# Fitting a nanobody to the loops of a pentapeptide repeat protein

A surface made of loops, with charged and aromatic side chains interspersed, poses a double problem. A binder has to cover the rings, yet any charge it buries along the way loses its water and needs a new partner. The target here, a pentapeptide repeat-containing protein from Streptomyces, presents such a surface to a 118-residue nanobody.

Target sequence: MSTSPAPARRPHWPHCRRGADPTTDPVGCCGIHVPGYTTCLAHLDDRGRNTYLASLTPGADIDHRGTPFTQNLLQSLLRSLRDPTTGKPHLGKAWFSRATFTGPAHFDGARFAGGALFHEATFTHDARFDSVTFSDHAEFGGGDLHGRRHVQRGDVREGRRVPRGEVRQ

Starting nanobody: EVQLVESGGGLVQPGGSLRLSCAASDYTFSRYDMGWYRQAPGKGREFVAAIYITGLTYYADSVKGRFTISRDNSKNTVYLQMNSLRAEDTAVYYCAAWSWRTDDVAYWGQGTQVTVSS

The predicted pose of the binder on its target:
């Protein structure tokens, strides 16, 4: 069910370009390159993806702007960042601007120790942020709002902007 | 509002080196992807190098291997080390900070001149 957003706006970062077509979609996949590769996390082969995920530890900074996440890919990413003492994801800076989430996106209980950016992210199903802690800046909105988001009434250490287009709970 | 101030430009002979600096005035500097563009006389502004918030770097093909971008978030400064300079590197060099919302450059510096004399 994942589809590229209609706008052909070129990201300013080096992007995957999977599926680019000069006539219908000259930009292709907007997912930022994984360091050392020319594709985003979603379009790495299994070996590259597993190598990247194995390199993560709780509290790591991540940048997956523009990346198309299936439910399974997101779950694998968050599992790789799980703090063993809490059983919940622990992220540093976490950039998901313009990412797309084609299934339920469950961030429940996650801790974002750095800035969390979901600007222009697209959720086609429920997005859950129950009991999430944002220790720093968090940005939402501006994305394609096909699904619902459950923005929880959790700990926000710094003021959160309410971007245009935020989905209702 | 972010102000970006470049320094380190000047006159240099071919094969020489320069290091450009771009100081930012904003406490939120670490939340911006940063980069360098350049504009030669009579030409459009062209991309040179970028450094992203995670440290990932990207270079125009014309400068790969000769230029290195880096950042020091504690000093709100981005650097461009330019080695093996050529006449075609002559340009005004601009520091840029990308908008986190729209993928457009949100802030430009005023530019610093680099002249590589033949």
């Amino acid at each position: 069910m994942s589809t590229s957003p209609a706008p052909a706006r070129r990201p300013h970062w080096p992007h995957c370009r999977r599926g680019a077509d000069p006539t219908t979609d000259p930009v292709g996949c907007c997912g930022i390159h994984v360091p050392g590769y020319t594709t985003c996390l979603a379009h790495l082969d299994d070996r590259g993806r597993n190598t990247y995920l194995a390199s993560l530890t709780p509290g790591a900074d991540i940048d997956h702007r523009g990346t198309p996440f299936t439910q399974n890919l997101l779950q694998s990413l968050l599992r790789s960042l799980r703090d063993p003492t809490t059983g919940k994801p622990h992220l540093g800076k976490a950039w998901f601007s313009r990412a797309t989430f084609t299934g339920p996106a469950h961030f429940d209980g996650a801790r974002f120790a750095g800035g969390a950016l979901f600007h222009e992210a697209t959720f086609t199903h429920d997005a859950r942020f129950d009991s999430v802690t944002f220790s720093d800046h968090a940005e939402f909105g501006g994305g394609d709002l096909h699904g619902r988001r459950h923005v929880q009434r959790g700990d926000v250490r710094e003021g959160r902007r309410v971007p245009r287009g935020e989905v209702r709970q | 509002e972010v102000q970006l101030v470049e320094s380190g430009g000047g006159l240099v002979q071919p094969g020489g080196s320069l290091r450009l600096s771009c100081a930012a005035s904003d406490y939120t500097f670490s939340r911006y992807d940063m980069g360098w563009y350049r504009q030669a006389p009579g030409k459009g502004r062209e991309f040179v190098a970028a450094i992203y918030i995670t440290g990932l770097t990207y270079y125009a093909d014309s400068v790969k291997g000769r230029f290195t971008i880096s950042r020091d978030n504690s000093k709100n400064t981005v650097y461009l080390q330019m080695n093996s300079l050529r006449a075609e590197d002559t340009a005004v060099y601009y520091c840029a900070a990308w908008s986190w919302r729209t993928d457009d450059v949100a802030y430009w510096g005023q530019g610093t001149q680099v002249t590589v004399s033949s």

All structures and binding effects described here come from computation, not experiment. Residues are numbered sequentially along each chain, without an antibody numbering scheme. Each mutant is made from, and compared with, the best design so far, called the reference. The first reference is the starting nanobody, which has no reliably predicted position on the target.

## D33L, W98T and S99L

Combining D33L in CDR1 with W98T and S99L in CDR3 gives a mutant that ranks lower. The binder gives up a carboxylate and a large ring and gains leucines. Neither design docks convincingly, so no contact explains the result.

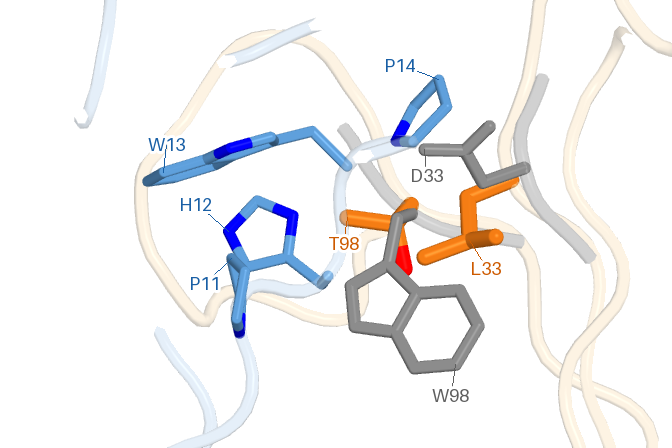
D33L and W98T near target Pro11 to Pro14, with the old binder laid onto the new pose, old side chains gray, new ones orange and target residues blue. In every panel, a dashed line is a polar contact in that particular model; a bond that most other predictions lack is treated as absent in the text.

## D33E and Y52K

The mutant carrying D33E and Y52K ranks below the reference. The CDR1 acid lengthens, and a CDR2 phenol becomes a flexible cation, but the binding mode stays unresolved.

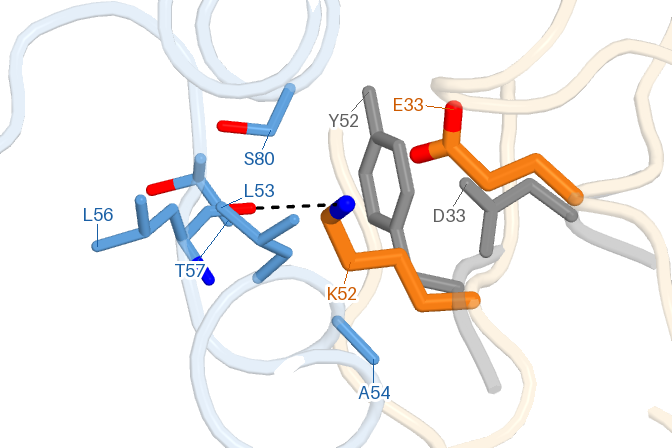
Y52K and D33E with target Leu53, Leu56 and Thr57, the old binder overlaid on the new pose.

## T102L

On its own, T102L lowers the ranking. A small polar side chain in CDR3 becomes larger and hydrophobic, without giving the nanobody a definite place on the target.

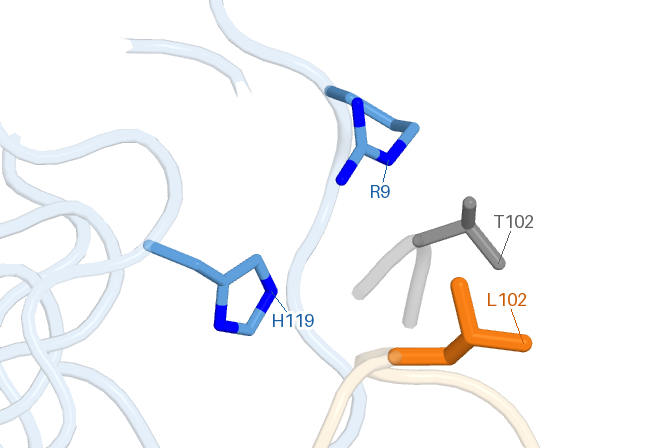
T102L with target Arg9 and His119.

## Y52Q

The Y52Q mutant ranks lower. Glutamine preserves hydrogen-bonding capacity in CDR2 but lacks the ring, and the docking is too uncertain to show whether that matters.

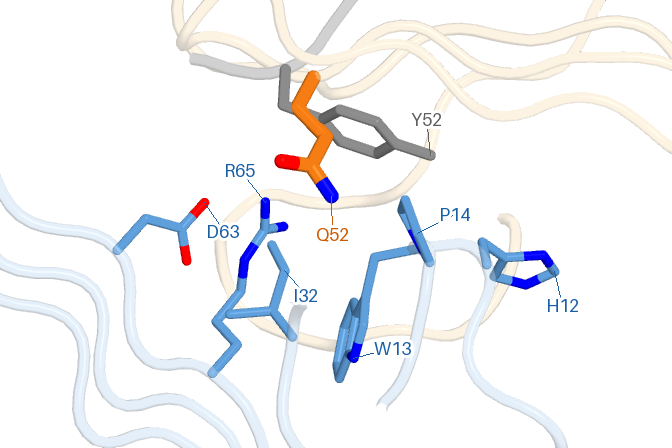
Y52Q with target His12, Trp13, Pro14 and Arg65.

## Y52H

With Y52H, the design falls below the reference. Histidine keeps a ring at this position, smaller and more polar than tyrosine's, yet no trustworthy interface emerges.

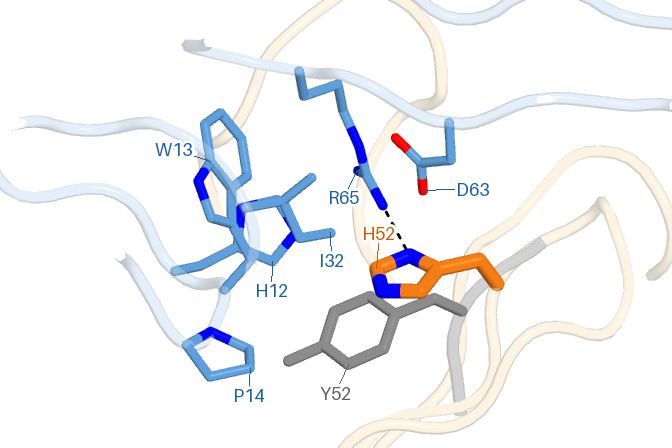
Y52H with target His12, Trp13, Ile32 and Asp63.

## R31F and W98L

Together, R31F and W98L rank lower. CDR1 trades a positive charge for a ring while CDR3 loses an indole. With the complex still undefined, their effects cannot be separated.

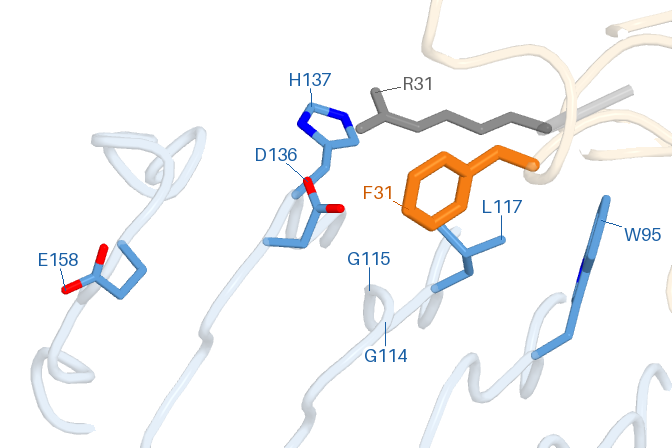
R31F with target Trp95, Leu117, Asp136 and His137.

## L56M and D103W

Pairing L56M with D103W moves the design down the ranking. Methionine is a more flexible hydrophobe in CDR2, and tryptophan replaces a short CDR3 acid. Neither has an identifiable partner.

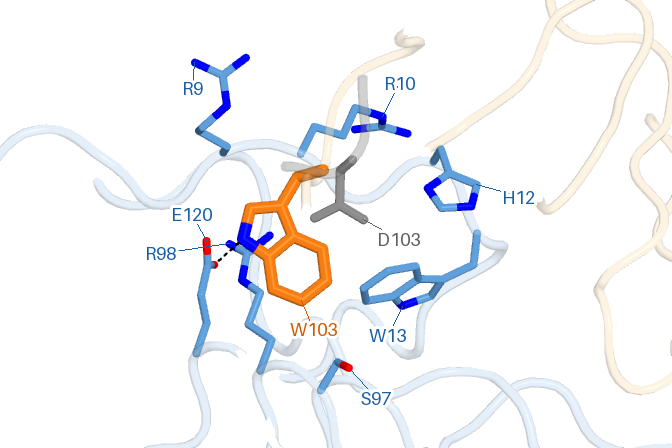
D103W with target Arg9, Trp13, Arg98 and Glu120.

## Y52H, Y58E and R101H

The combination of Y52H, Y58E and R101H ranks lower. It strips tyrosines from CDR2 and makes the binder more negative, while its placement remains doubtful.

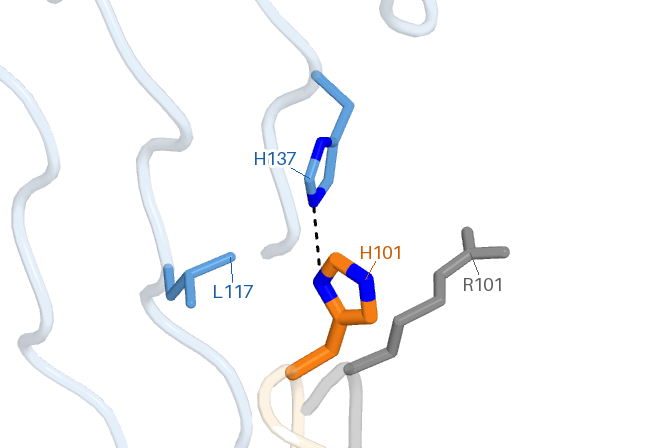
R101H with target Leu117 and His137, the old binder superimposed on the new pose.

## D103F

The single change D103F ranks beneath the reference. As with tryptophan, a ring replaces the acid without settling the docking, which suggests that aromatic bulk alone does not serve this position.

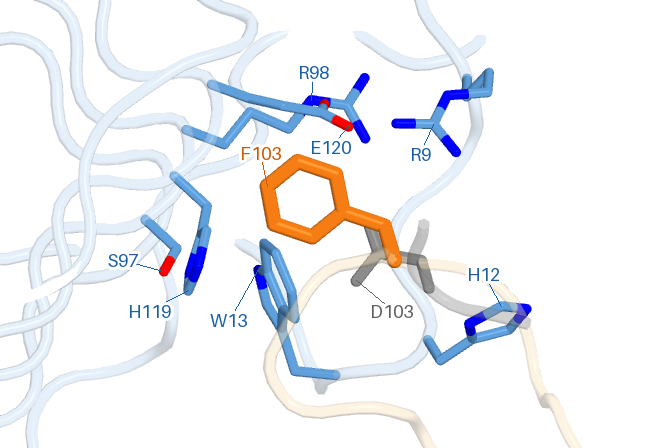
D103F with target Arg9, His12, Trp13 and Arg98.

## W100S, R101I and D103A

A mutant with W100S, R101I and D103A ranks lower. CDR3 loses an indole and charges of both signs, but there is no dependable structure in which to trace the cost.

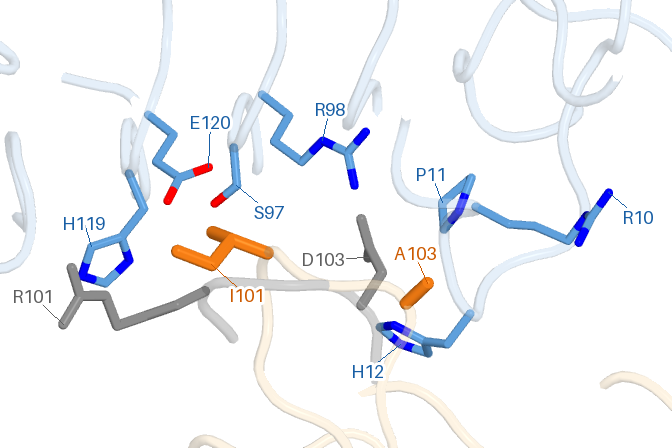
D103A and R101I with target His12, Arg98 and His119, the old binder laid onto the new pose.

## T102S and D103N

The changes T102S and D103N lower the ranking. Both are modest, removing a methyl group and a charge from CDR3, and the interface stays uncertain. The starting nanobody remains the reference.

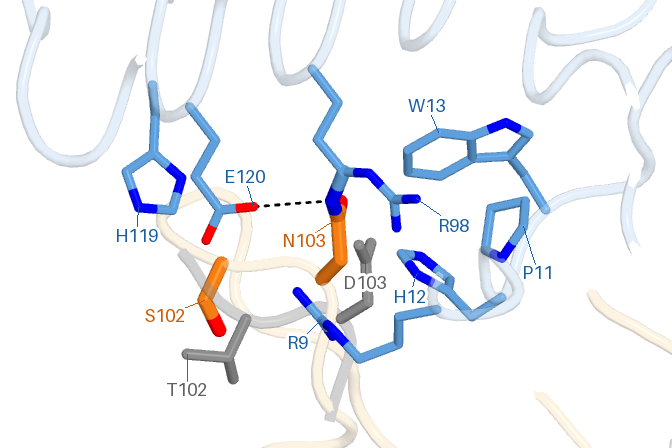
D103N and T102S with target Arg9, Trp13, Arg98 and His119.

## D103E and D104E

With D103E and D104E, the mutant ranks higher and becomes the reference. Each CDR3 acid grows by a methylene group, and the nanobody now adopts a well-defined position. Its Glu103 forms salt bridges with target Arg9 and Arg98 and lies against His12, Trp13 and Arg98. Binder Glu104 makes no lasting contact.

Glutamate at 103 plausibly supplies both charge and reach: aspartate is shorter, and the other replacements tried there are neutral. The contacts thus point to D103E, although no mutant separates it from D104E.

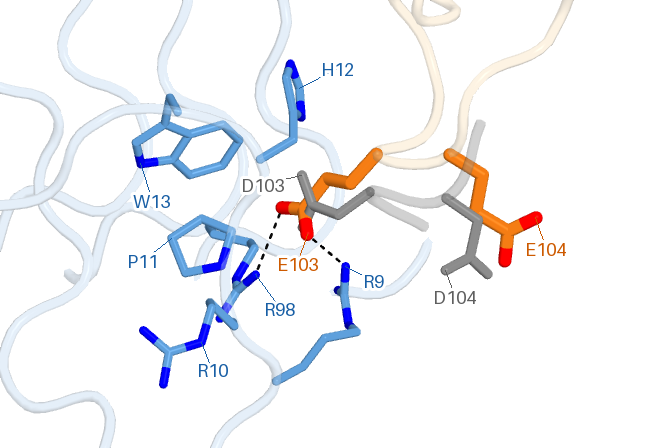
D103E and D104E with target Arg9, His12, Trp13 and Arg98.

## Y58M, W98S and E103L

Introducing Y58M, W98S and E103L sends the design far lower, and the reference stands. In that reference, binder Tyr58 rests on target Pro14, binder Trp98 on target His12, and binder Glu103 pairs with the target's arginines. The mutant no longer docks reliably. Leucine cannot form salt bridges and serine offers little packing surface, but each change's share of the loss is unknown.

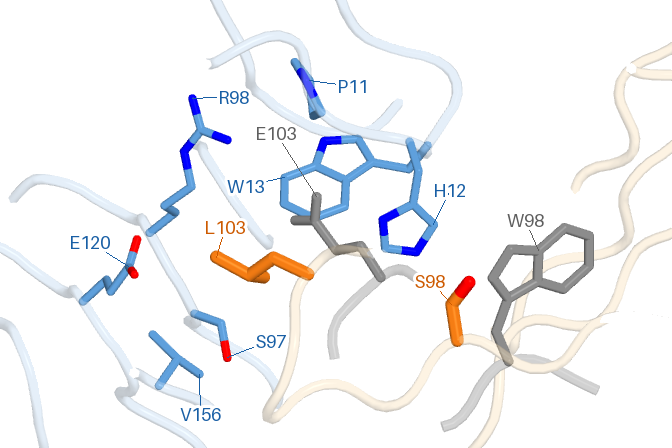
E103L and W98S with target His12, Trp13, Arg98 and Glu120.

## R31N

The R31N mutant ranks far higher and is carried forward. In CDR1, Arg31 forms a salt bridge with target Asp136, whereas Asn31 only grazes target Lys93 and Trp95. Elsewhere, binder Trp100 gains contact with target His119, and binder Glu103 stops packing against target Arg98 while keeping their salt bridge.

These contacts do not readily explain so large a gain. Exposed salt bridges are often worth little, and a small, neutral, polar residue may sit more comfortably near target Lys93 than a long cation does.

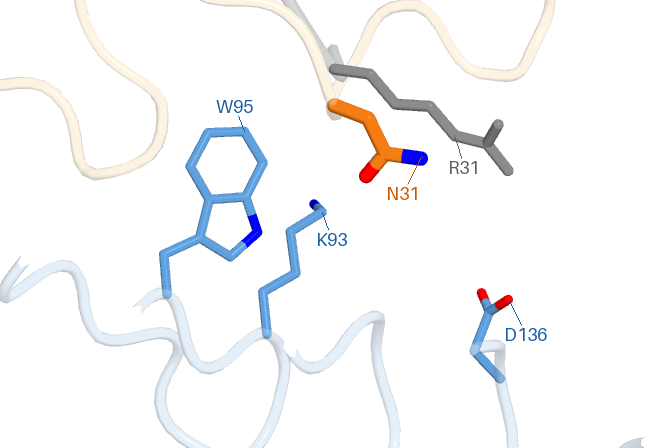
R31N with target Lys93, Trp95 and Asp136.

## I53W, Y58N and W98Y

The set I53W, Y58N and W98Y ranks lower and is not kept. In CDR2, Ile53 touches target Asp63, Lys93 and Trp95. Trp53 retains these, extends to Asp61 and Ile62, and hydrogen-bonds to Asp63. Binder Asn58, however, only brushes the target Pro14 that tyrosine covers, while binder Tyr98 still meets target His12.

Other binder residues adjust. Asn31 gains a hydrogen bond to target Lys93, Tyr52 packs against target His12, Thr54 moves from target Asp61 and Ile62 to Asp63, and Trp100 leaves target His119. Reduced packing at 58 or the smaller ring at 98 may outweigh the gains.

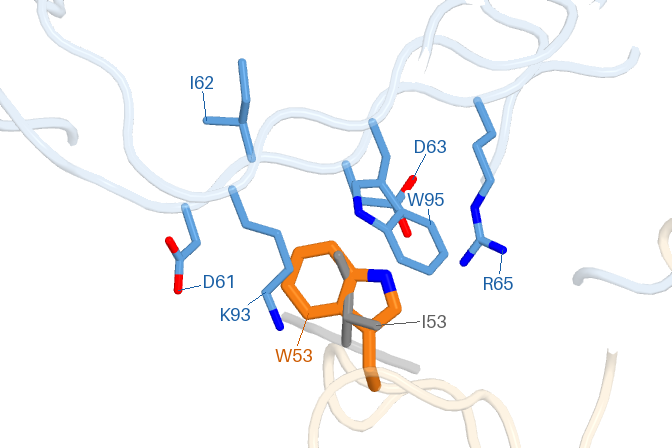
I53W with target Asp61, Ile62, Asp63, Lys93 and Trp95.

## Y52T, I53W and Y58N

With Y52T, I53W and Y58N, the design ranks far higher and becomes the reference. Beforehand, binder Tyr52 hydrogen-bonds to the backbone of target His12 and covers Trp13 and Pro14. The smaller Thr52 touches only Trp13, the nanobody shifts, and its Asn58 takes over both the backbone bond and the packing. Binder Asp33 and Ala50 now meet target His12. Binder Trp53 makes the same broad contacts as in the preceding mutant, Asn31 again bonds to target Lys93, and Thr54 and Trp100 lose the same contacts.

The two mutants share I53W and Y58N, so that pair does not guarantee a gain. Shrinking residue 52 may let Asn58 reach the target backbone, but this mutant also retains Trp98, and either difference could matter.

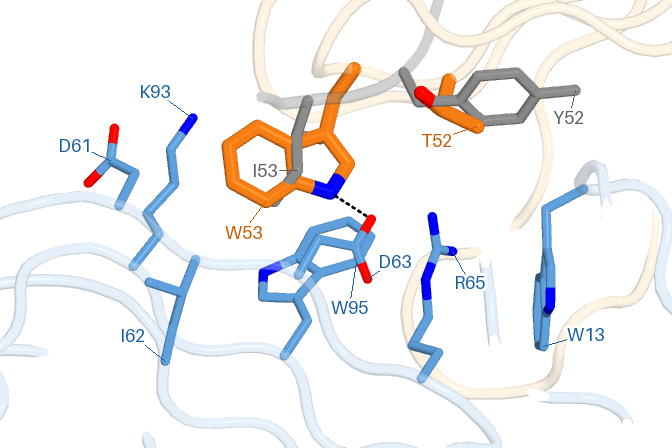
I53W and Y52T with target Trp13, Asp63, Lys93 and Trp95.

## N58V and R101S

The mutant bearing N58V and R101S ranks far lower, leaving the reference in place. Binder Val58 still touches target Pro14 but loses Trp13 and the bond to the His12 backbone, which its hydrocarbon side chain cannot make. Binder Ala50 also parts from target His12. In CDR3, Ser101 keeps its backbone hydrogen bond to target His119 but forfeits arginine's salt bridge and packing with target Glu139. Either polar loss could contribute to the fall.

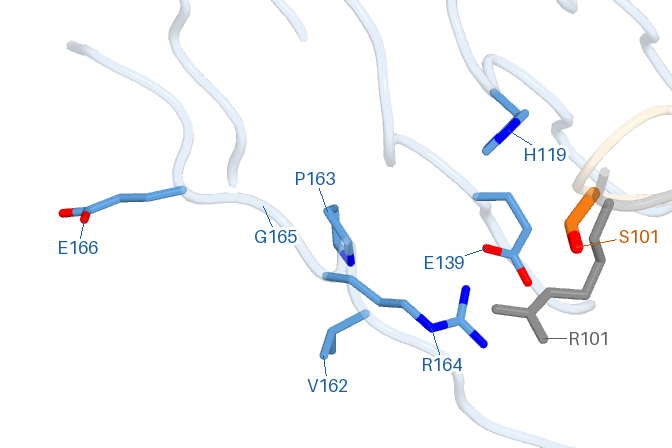
R101S with target His119, Glu139 and Glu166.

## What this target asks of a binder

The best design overall carries R31N, Y52T, I53W, Y58N, D103E and D104E. It ranks far above the start, and its interface is confidently predicted.

Final sequence: EVQLVESGGGLVQPGGSLRLSCAASDYTFSNYDMGWYRQAPGKGREFVAAITWTGLTNYADSVKGRFTISRDNSKNTVYLQMNSLRAEDTAVYYCAAWSWRTEEVAYWGQGTQVTVSS

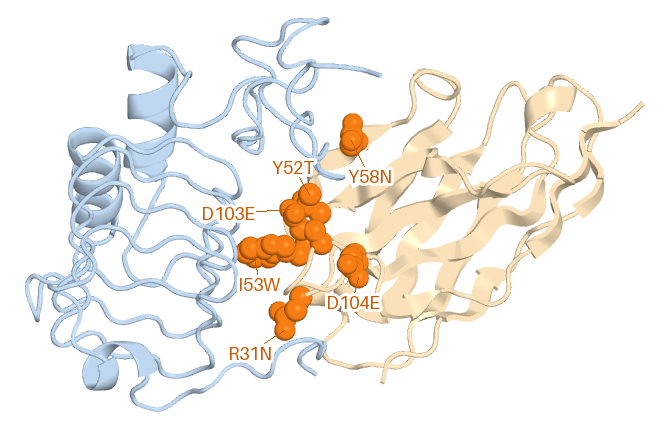
The whole final complex, with the target pale blue, the binder pale orange and side chains that differ from the start as orange spheres.

The predictions favor a CDR3 with long, complementary charges: Glu103 for target Arg9 and Arg98, despite the like charge of target Glu120 nearby, and Arg101 for target Glu139. Large rings accompany them. Binder Trp98 packs against and hydrogen-bonds to target His12, while binder Trp100 covers target Trp95, Leu117, His137 and Val167.

In CDR2, they favor a combination of a small residue at 52, an amide at 58 that reaches the backbone of target His12, and an indole at 53 spanning target Asp61 to Asp63, Lys93 and Trp95. Binder Leu56 adds nonpolar contact with target Pro14, Ile32, His33 and Pro35. In CDR1, Asp33 links target His12 and Arg65, and asparagine in place of arginine at 31 is the only gain traced to a single change.

The predictions disfavor neutral or hydrophobic residues at 103, and the joint removal of the amide at 58 and the cation at 101. Every mutant that replaces binder Trp98 also ranks lower, though always alongside other changes. Overall, the modelled site prefers aromatic packing supported by polar side chains of the length needed to reach their partners.